# Varying a nanobody against PqqD

The nanobody in this series covers a largely helical surface of coenzyme PQQ synthesis protein D (PqqD) from Bacillales. The site centers on a helix near the target's C-terminus and extends onto neighboring strands, loops and an N-terminal segment.

Target sequence: MIRRKKNLLEMVPVLKDNLKIDHENQRLIVPRTNLIERFSVRFLKQPSERKIQLDDLGFFVIRHIDGKSTVLELANVVETKLGDKASPVLERLVTFLSILESYDWLKWKEK

Starting nanobody: EVQLVESGGGLVKPGGSLRLSCAASGFSVSSRIMAWFRQAPGKEREFVSAITARGITFYADSVKGRFTISRDNAKNSLYLQMNSLRAEDTAVYYCAAPALSINNPEFRYWGQGTLVTVSS

Modelled complex:
């Protein structure tokens, strides 16, 4: 069988361009930009940005998403720096990144 | 209410094939990562395969090249095609999905499991 799809471990996670990282407060800053969100900002007085609080592990992962490292490389960094605190590293990392993907905060590219 | 129901397990000879199904309700199988895990008697549950919301797949080394994960959005179902089965593939197979909690990223929803026995 000819393999056309890359394994997720070989993919590179990339945060969407419009996200900001608040290093001081360990938050992911997500702008409200779609039509429904802009309506809620304009007419329902919602803030123009969502502030997503991250725990230490989530923040560590977020600030190591550099648009160049594969999922596997990122897992090795997490395991090396955080050891038992992050165990099981690969399962938790893949799940975390997939949640970001589900919110449309992350895309994948091939290395 | 979220429910996952596995089916398709059974007895198969070494080298044989089997296709597992997981019917989902309460959410779309395309909305989040979906995964297969397995647990052999007396062993810890282990990861088998996953497919992300965007269709990127991941396989444990022990099944790579023999198993194929897929989904059918119209039937809201996840599948695991298992080829070249070996005795060590004998286990209860589970379908799983996360709750989409960013600060507690774990598989929260699990099916009841379906037994696969690979034996001469």
């Amino acid at each position: 069988m000819i393999r056309r799809k890359k394994n997720l471990l070989e993919m590179v996670p990339v945060l969407k361009d419009n996200l900001k990282i608040d290093h001081e407060n360990q938050r992911l800053i997500v702008p409200r930009t779609n039509l429904i969100e802009r309506f809620s900002v304009r007419f329902l007085k919602q803030p123009s940005e969502r502030k997503i609080q991250l725990d230490d592990l989530g923040f560590f992962v977020i600030r190591h998403i550099d648009g160049k490292s594969t999922v596997l490389e990122l897992a090795n960094v997490v395991e090396t720096k955080l050891g038992d605190k992050a165990s099981p590293v690969l399962e938790r990392l893949v799940t975390f990144l997939s949640i970001l993907e589900s919110y449309d905060w992350l895309k994948w590219k091939e290395k | 209410e979220v429910q996952l129901v596995e089916s398709g397990g059974g007895l198969v000879k070494p080298g044989g094939s089997l296709r597992l199904s997981c019917a989902a309700s309460g959410f779309s199988v395309s909305s989040r990562i979906m995964a297969w895990f397995r647990q052999a008697p007396g062993k810890e549950r282990e990861f088998v395969s996953a497919i992300t919301a965007r269709g990127i797949t991941f396989y444990a080394d022990s099944v790579k090249g023999r198993f194929t994960i897929s989904r059918d959005n119209a039937k809201n179902s996840l599948y695991l095609q298992m080829n070249s089965l070996r005795a060590e593939d004998t286990a209860v197979y589970y379908c799983a999905a996360p709750a989409l909690s960013i600060n507690n990223p774990e598989f929260r929803y699990w099916g009841q499991g379906t037994l696969v026995t690979v034996s001469s």

All structures and effects on binding are computed, and none has been tested experimentally. Residues are numbered sequentially along each chain, not by an antibody scheme. Each trial is compared with the baseline, the best design so far, and its edits are dropped unless stated otherwise.

## Trial 1: I56L/I102P

I56L/I102P scores far below the baseline. Originally, binder Ile56 in CDR2 rests against target Leu8, Met11 and Trp108, while Ile102 in CDR3 meets target Leu54, Phe96, Leu100 and Trp105. With both hydrophobic contacts altered, no reliable binding arrangement emerges, and either edit could be responsible.

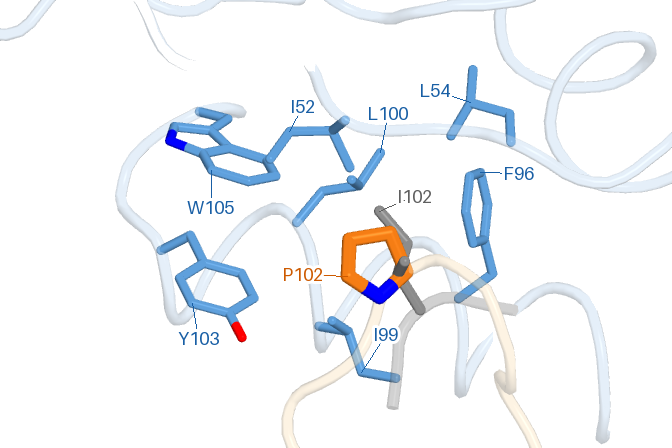
I102P, with the old side chain gray, the new one orange and target residues, including Leu54, Phe96 and Trp105, blue. The close-ups each come from a single predicted structure, whose polar contacts are dashed; the description keeps to bonds found in a majority of the models.

## Trial 2: F58I/Y59R

Predicted affinity increases with F58I/Y59R, and both CDR2 edits enter the baseline. Binder Phe58 lies against target Leu8, Leu9 and Leu90, whereas the smaller Ile58 meets Leu8 and Val94, perhaps fitting more easily. Binder residue 59 only grazes the target, whether tyrosine or arginine.

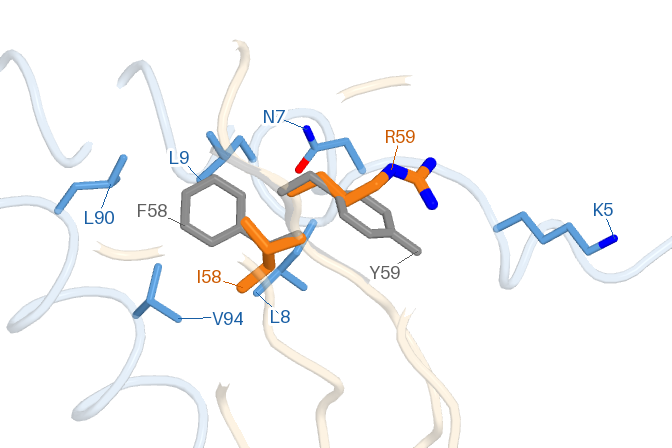
F58I/Y59R with target Asn7, Leu8, Leu9, Leu90 and Val94.

## Trial 3: S31L/P105L

S31L/P105L is predicted to be very harmful. In CDR1, Leu31 loses serine's backbone hydrogen bond with target Ser102. In CDR3, Leu105 adds target Arg92 to proline's partners, Thr95 and Phe96. Binder Ala53 and Arg54 also lose backbone hydrogen bonds with target Glu101, suggesting that added bulk shifts the nanobody.

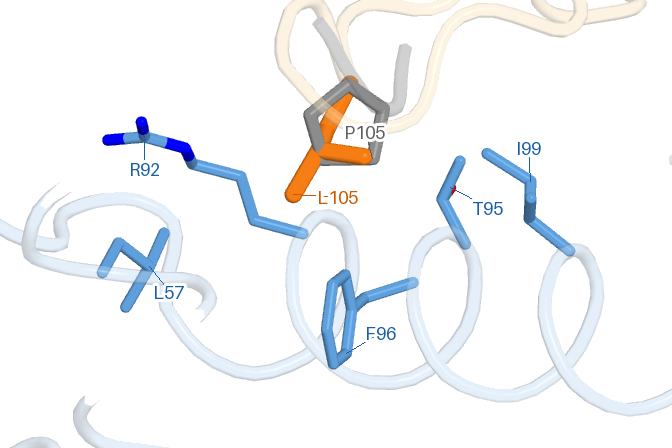
P105L with target Arg92, Thr95 and Phe96.

## Trial 4: R59Y

The reversion R59Y scores level with the baseline, so Arg59 stays. Either side chain merely brushes target Lys5. This points to F58I as the source of the gain in trial 2.

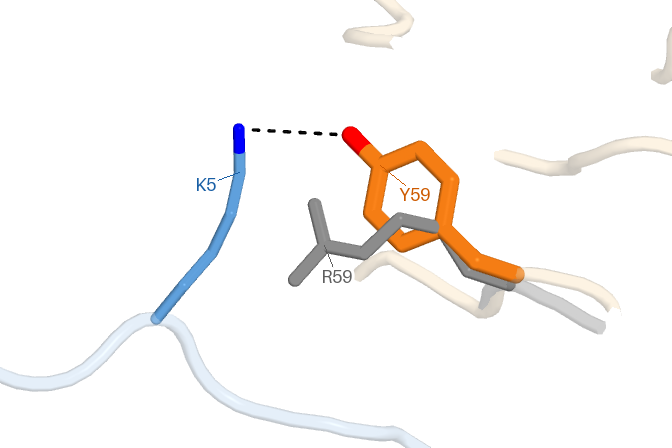
R59Y with target Lys5.

## Trial 5: I56T

With I56T, predicted affinity decreases sharply, and the nanobody cannot be placed with confidence. Threonine keeps isoleucine's branching but is shorter and carries a hydroxyl, which probably suits the nonpolar patch of target Leu8, Met11 and Trp108 poorly.

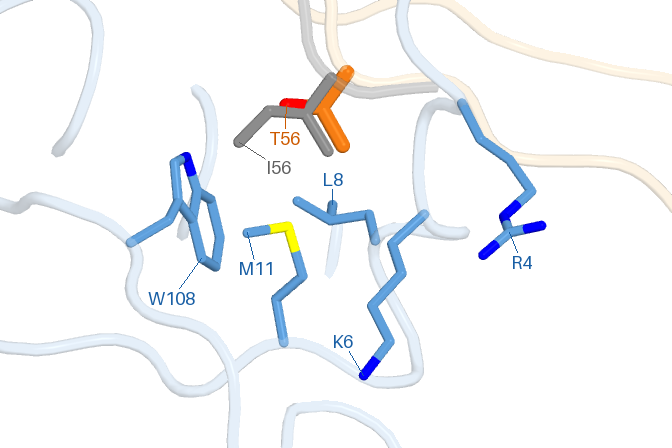
I56T with target Leu8, Met11 and Trp108.

## Trial 6: N103R

N103R is far inferior by the score. Asn103 in CDR3 hydrogen-bonds to the backbone of target Gln53 and Asp55, while the arginine variant yields no dependable complex. A short amide plausibly matches this backbone in a way that a long cation cannot, despite the nearby aspartate.

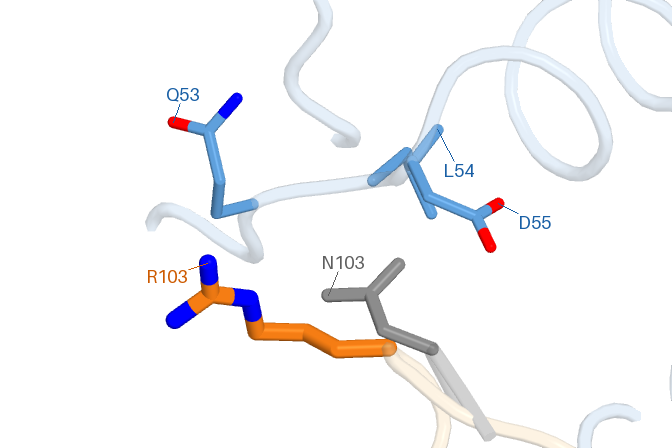
N103R with target Gln53, Leu54 and Asp55.

## Trial 7: I102Y

I102Y scores far below the baseline. Binder Ile102 nestles among target Phe96, Leu100 and Trp105, where a rigid ring with a polar tip may not fit. The variant's placement is too uncertain to confirm this.

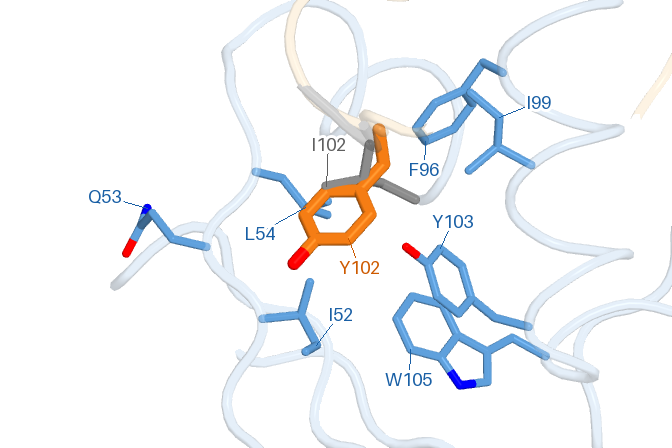
I102Y with target Leu54, Phe96 and Trp105.

## Trial 8: I33L/T52Y

Predicted affinity decreases greatly with I33L/T52Y. In CDR1, Leu33 preserves the contact with target Ser98. In CDR2, Tyr52 spreads along the target helix and hydrogen-bonds to the backbone of Val94, but gives up threonine's bond to Glu101. Binder Ser31 and Ala53 lose backbone hydrogen bonds too, so wider contact apparently fails to repay the disruption.

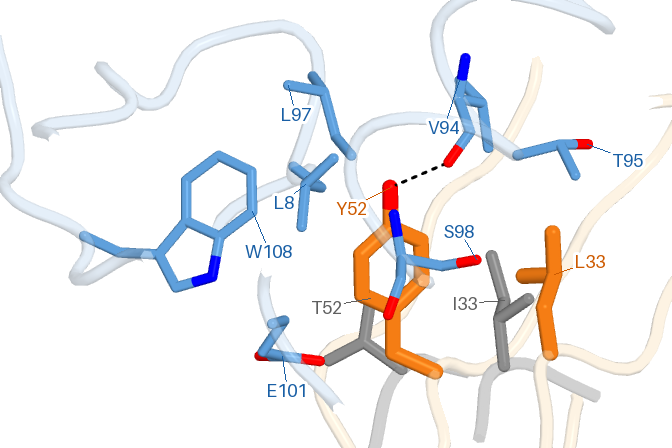
I33L/T52Y with target Val94, Ser98 and Glu101.

## Trial 9: R32S/I56E

R32S/I56E is predicted to be very harmful and gives no trustworthy complex. Arg32 in CDR1 only skims target Ser102, whereas binder Ile56 occupies a hydrophobic patch. Burying a charge there is the likelier cause, although the edits are not separated.

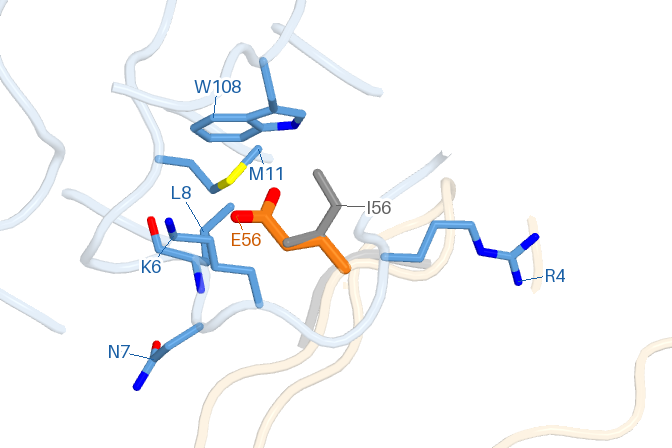
I56E, laid onto the earlier design's pose, with target Leu8, Met11 and Trp108.

## Trial 10: I102W/N103H

By the score, I102W/N103H is far inferior. Rings replace both the isoleucine beside target Phe96 and the asparagine that bonds to the target backbone. Crowding in CDR3 is plausible, but the new contacts cannot be modeled reliably.

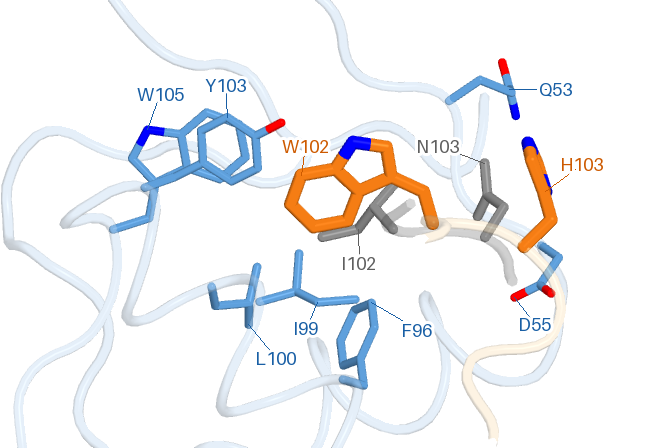
I102W/N103H with target Gln53, Asp55, Phe96 and Trp105.

## Trial 11: S101D

S101D is predicted to be helpful and joins the baseline. Like serine, this CDR3 aspartate hardly reaches target Ile99, so its own contacts do not explain the gain. Binder Ile102 now engages target Ile99, and binder Pro105 target Arg92, hinting that the loop settles differently.

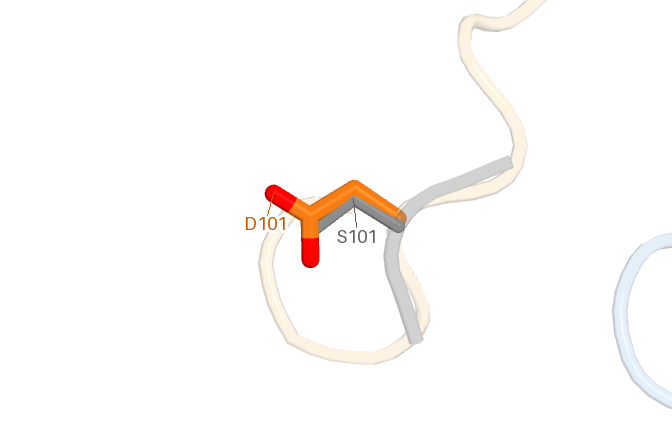
S101D, with no target residue close enough to draw.

## Trial 12: I56V

I56V leaves predicted affinity about unchanged, and Ile56 stays. Valine keeps target Leu8 and Trp108 but loses Met11, and binder Thr52 and Ile58 also shed some packing. Since the similarly sized threonine fares so poorly, nonpolar character appears to matter more than reach.

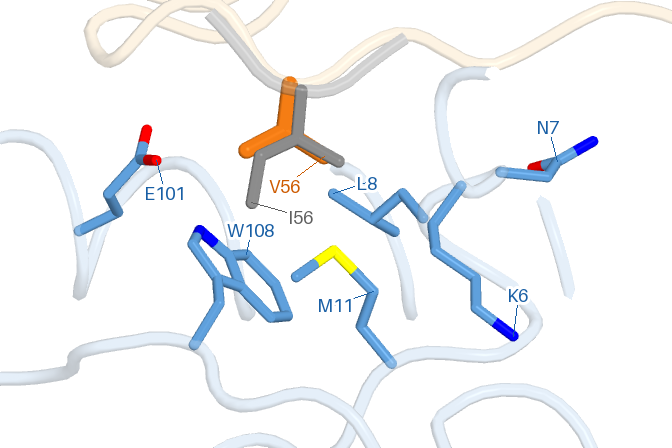
I56V with target Leu8, Met11 and Trp108.

## Trial 13: T52N/P98N

T52N/P98N scores far below the baseline. Binder Asn52 still hydrogen-bonds to target Glu101 but leaves Leu8, and binder Ala53 and Arg54 lose their backbone bonds to Glu101. In CDR3, Asn98 touches target Thr95 as proline does. A disturbed CDR2 or a looser CDR3 could account for the drop.

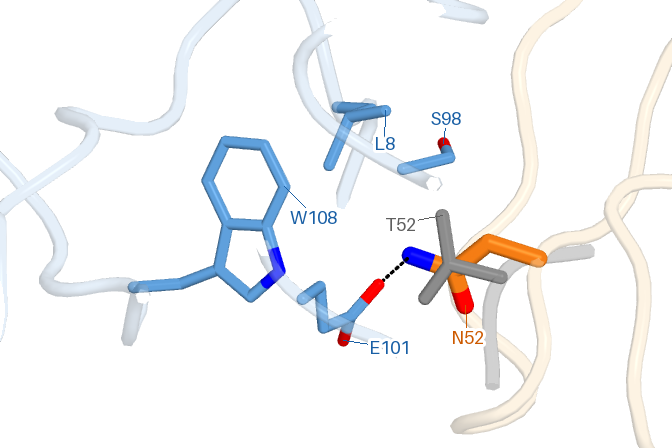
T52N with target Leu8 and Glu101.

## Trial 14: I102P

Alone, I102P is predicted to be harmless, though it is not adopted. Compact, nonpolar proline retains target Leu54, Phe96 and Ile99 while losing Leu100, and binder Arg54 loses its backbone bond to target Glu101. Suspicion for trial 1 thus shifts toward I56L, although the baseline has since changed.

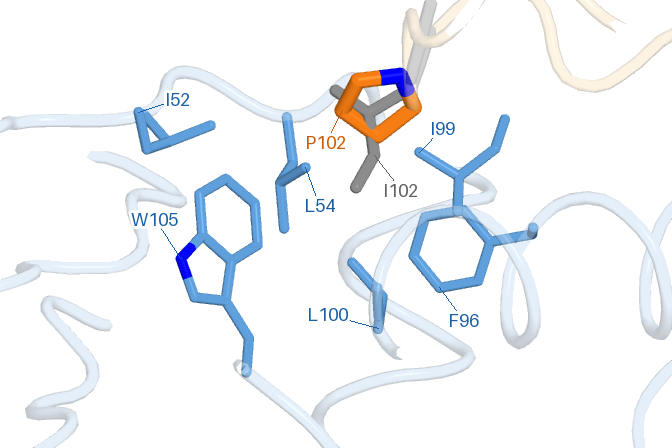
I102P with target Leu54, Phe96, Ile99 and Leu100.

## Trial 15: R108A

R108A scores about the same as the baseline, which keeps Arg108. Neither side chain at this CDR3 position makes lasting contact with the target, consistent with the neutral result.

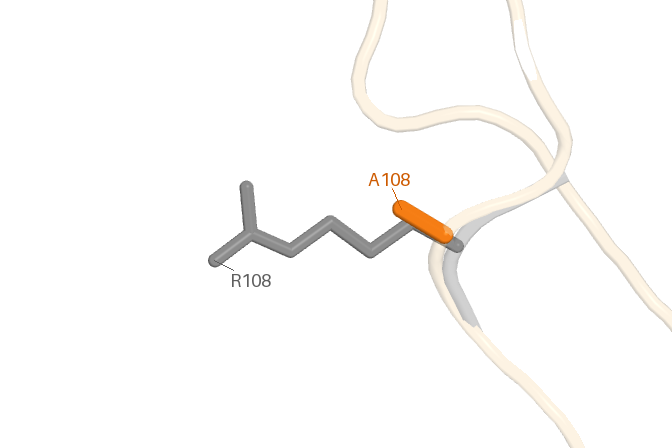
R108A, with no target residue near enough to show.

## Trial 16: R54E/P105D

Predicted affinity decreases steeply with R54E/P105D. In CDR2, Glu54 forfeits arginine's salt bridge with target Asp104 and brings negative charge near Glu101. Binder Asp105 gains a salt bridge with target Arg92 but loses Phe96. Repulsion and lost hydrophobic packing may both contribute.

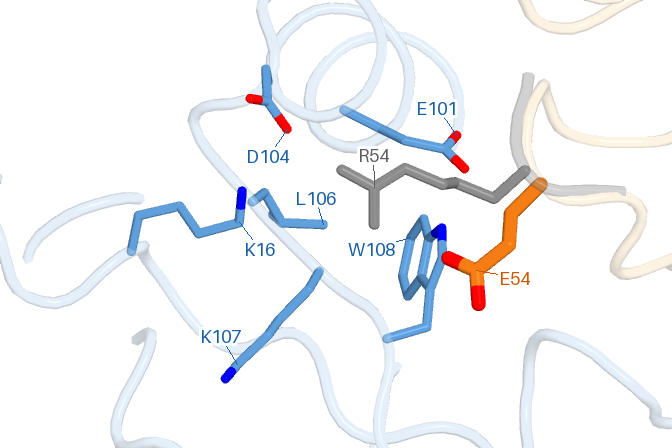
R54E with target Lys16, Glu101 and Asp104.

## Trial 17: I58T

I58T is superior by the score and is carried forward. Binder Thr58 still lies against target Leu8 and exchanges contact with Val94 for a hydrogen bond to Asn7. A small, branched side chain seems to suit this spot, with the hydroxyl serving a polar neighbor.

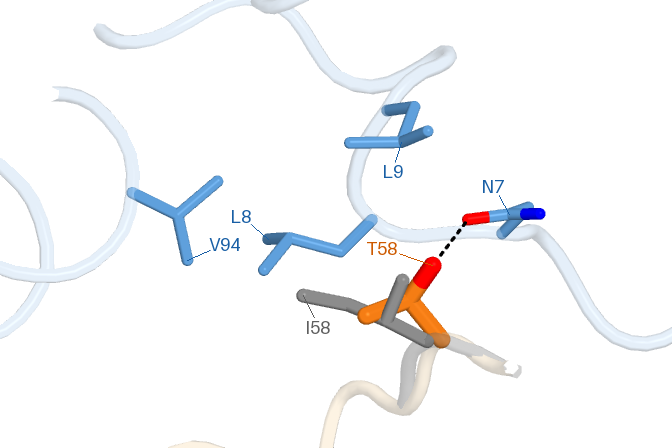
I58T with target Asn7, Leu8 and Val94.

## Trial 18: I33W

I33W is predicted to be strongly harmful. Binder Trp33 adds target Val94 and Thr95 to isoleucine's contact with Ser98, while binder Pro105 loses target Arg92. The large ring may wedge against the helix, though the contacts alone do not explain so large a loss.

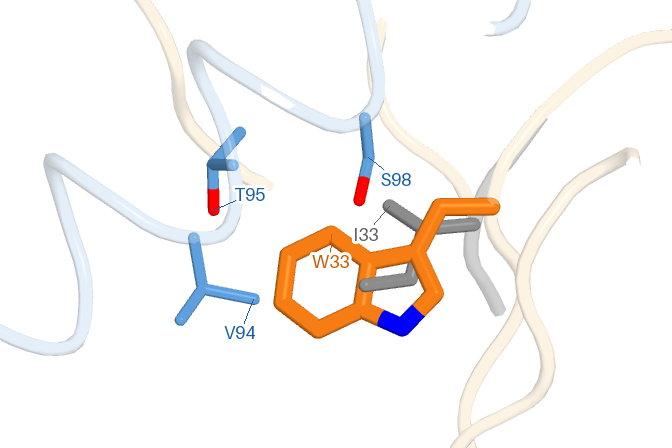
I33W with target Val94, Thr95 and Ser98.

## The best design and what PqqD favors

The best design, from trial 17, scores far above the start and has a confidently predicted interface. Its net edits are F58T/Y59R/S101D.

Final sequence: EVQLVESGGGLVKPGGSLRLSCAASGFSVSSRIMAWFRQAPGKEREFVSAITARGITTRADSVKGRFTISRDNAKNSLYLQMNSLRAEDTAVYYCAAPALDINNPEFRYWGQGTLVTVSS

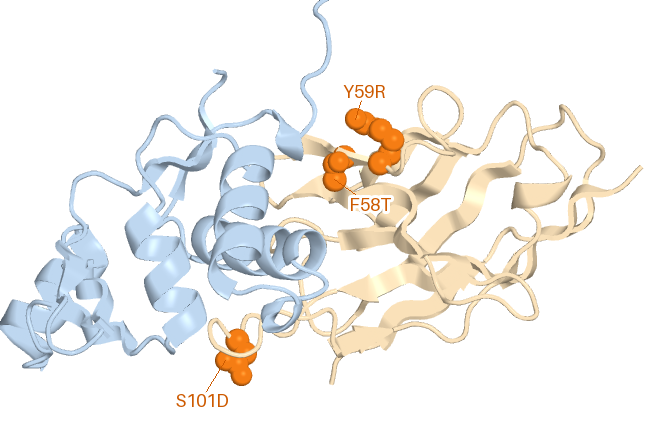
The final complex, with the target pale blue, the binder pale orange and side chains that differ from the start as orange spheres.

The predictions favor compact, nonpolar side chains on two hydrophobic patches. Binder position 56 takes isoleucine or valine against target Leu8 and Trp108, and position 102 takes isoleucine or proline against target Leu54, Phe96 and Ile99.

Around these, they favor closely matched polar contacts, pairing binder Thr52 with target Glu101, Arg54 with Asp104, Thr58 with Asn7, and Asn103 with the backbone of Gln53 and Asp55. Support for Thr52 and Arg54, as for binder Ser31, Pro98 and Pro105, comes only from paired edits. Binder Asp101 is preferred, perhaps indirectly, while positions 59 and 108 tolerate the changes tried.

The modeled results argue against polarity at binder position 56, aromatic bulk at 33 or 102, arginine at 103 and, less certainly, negative charge at 54. On this surface, a larger side chain can touch more of the target and still lower predicted affinity.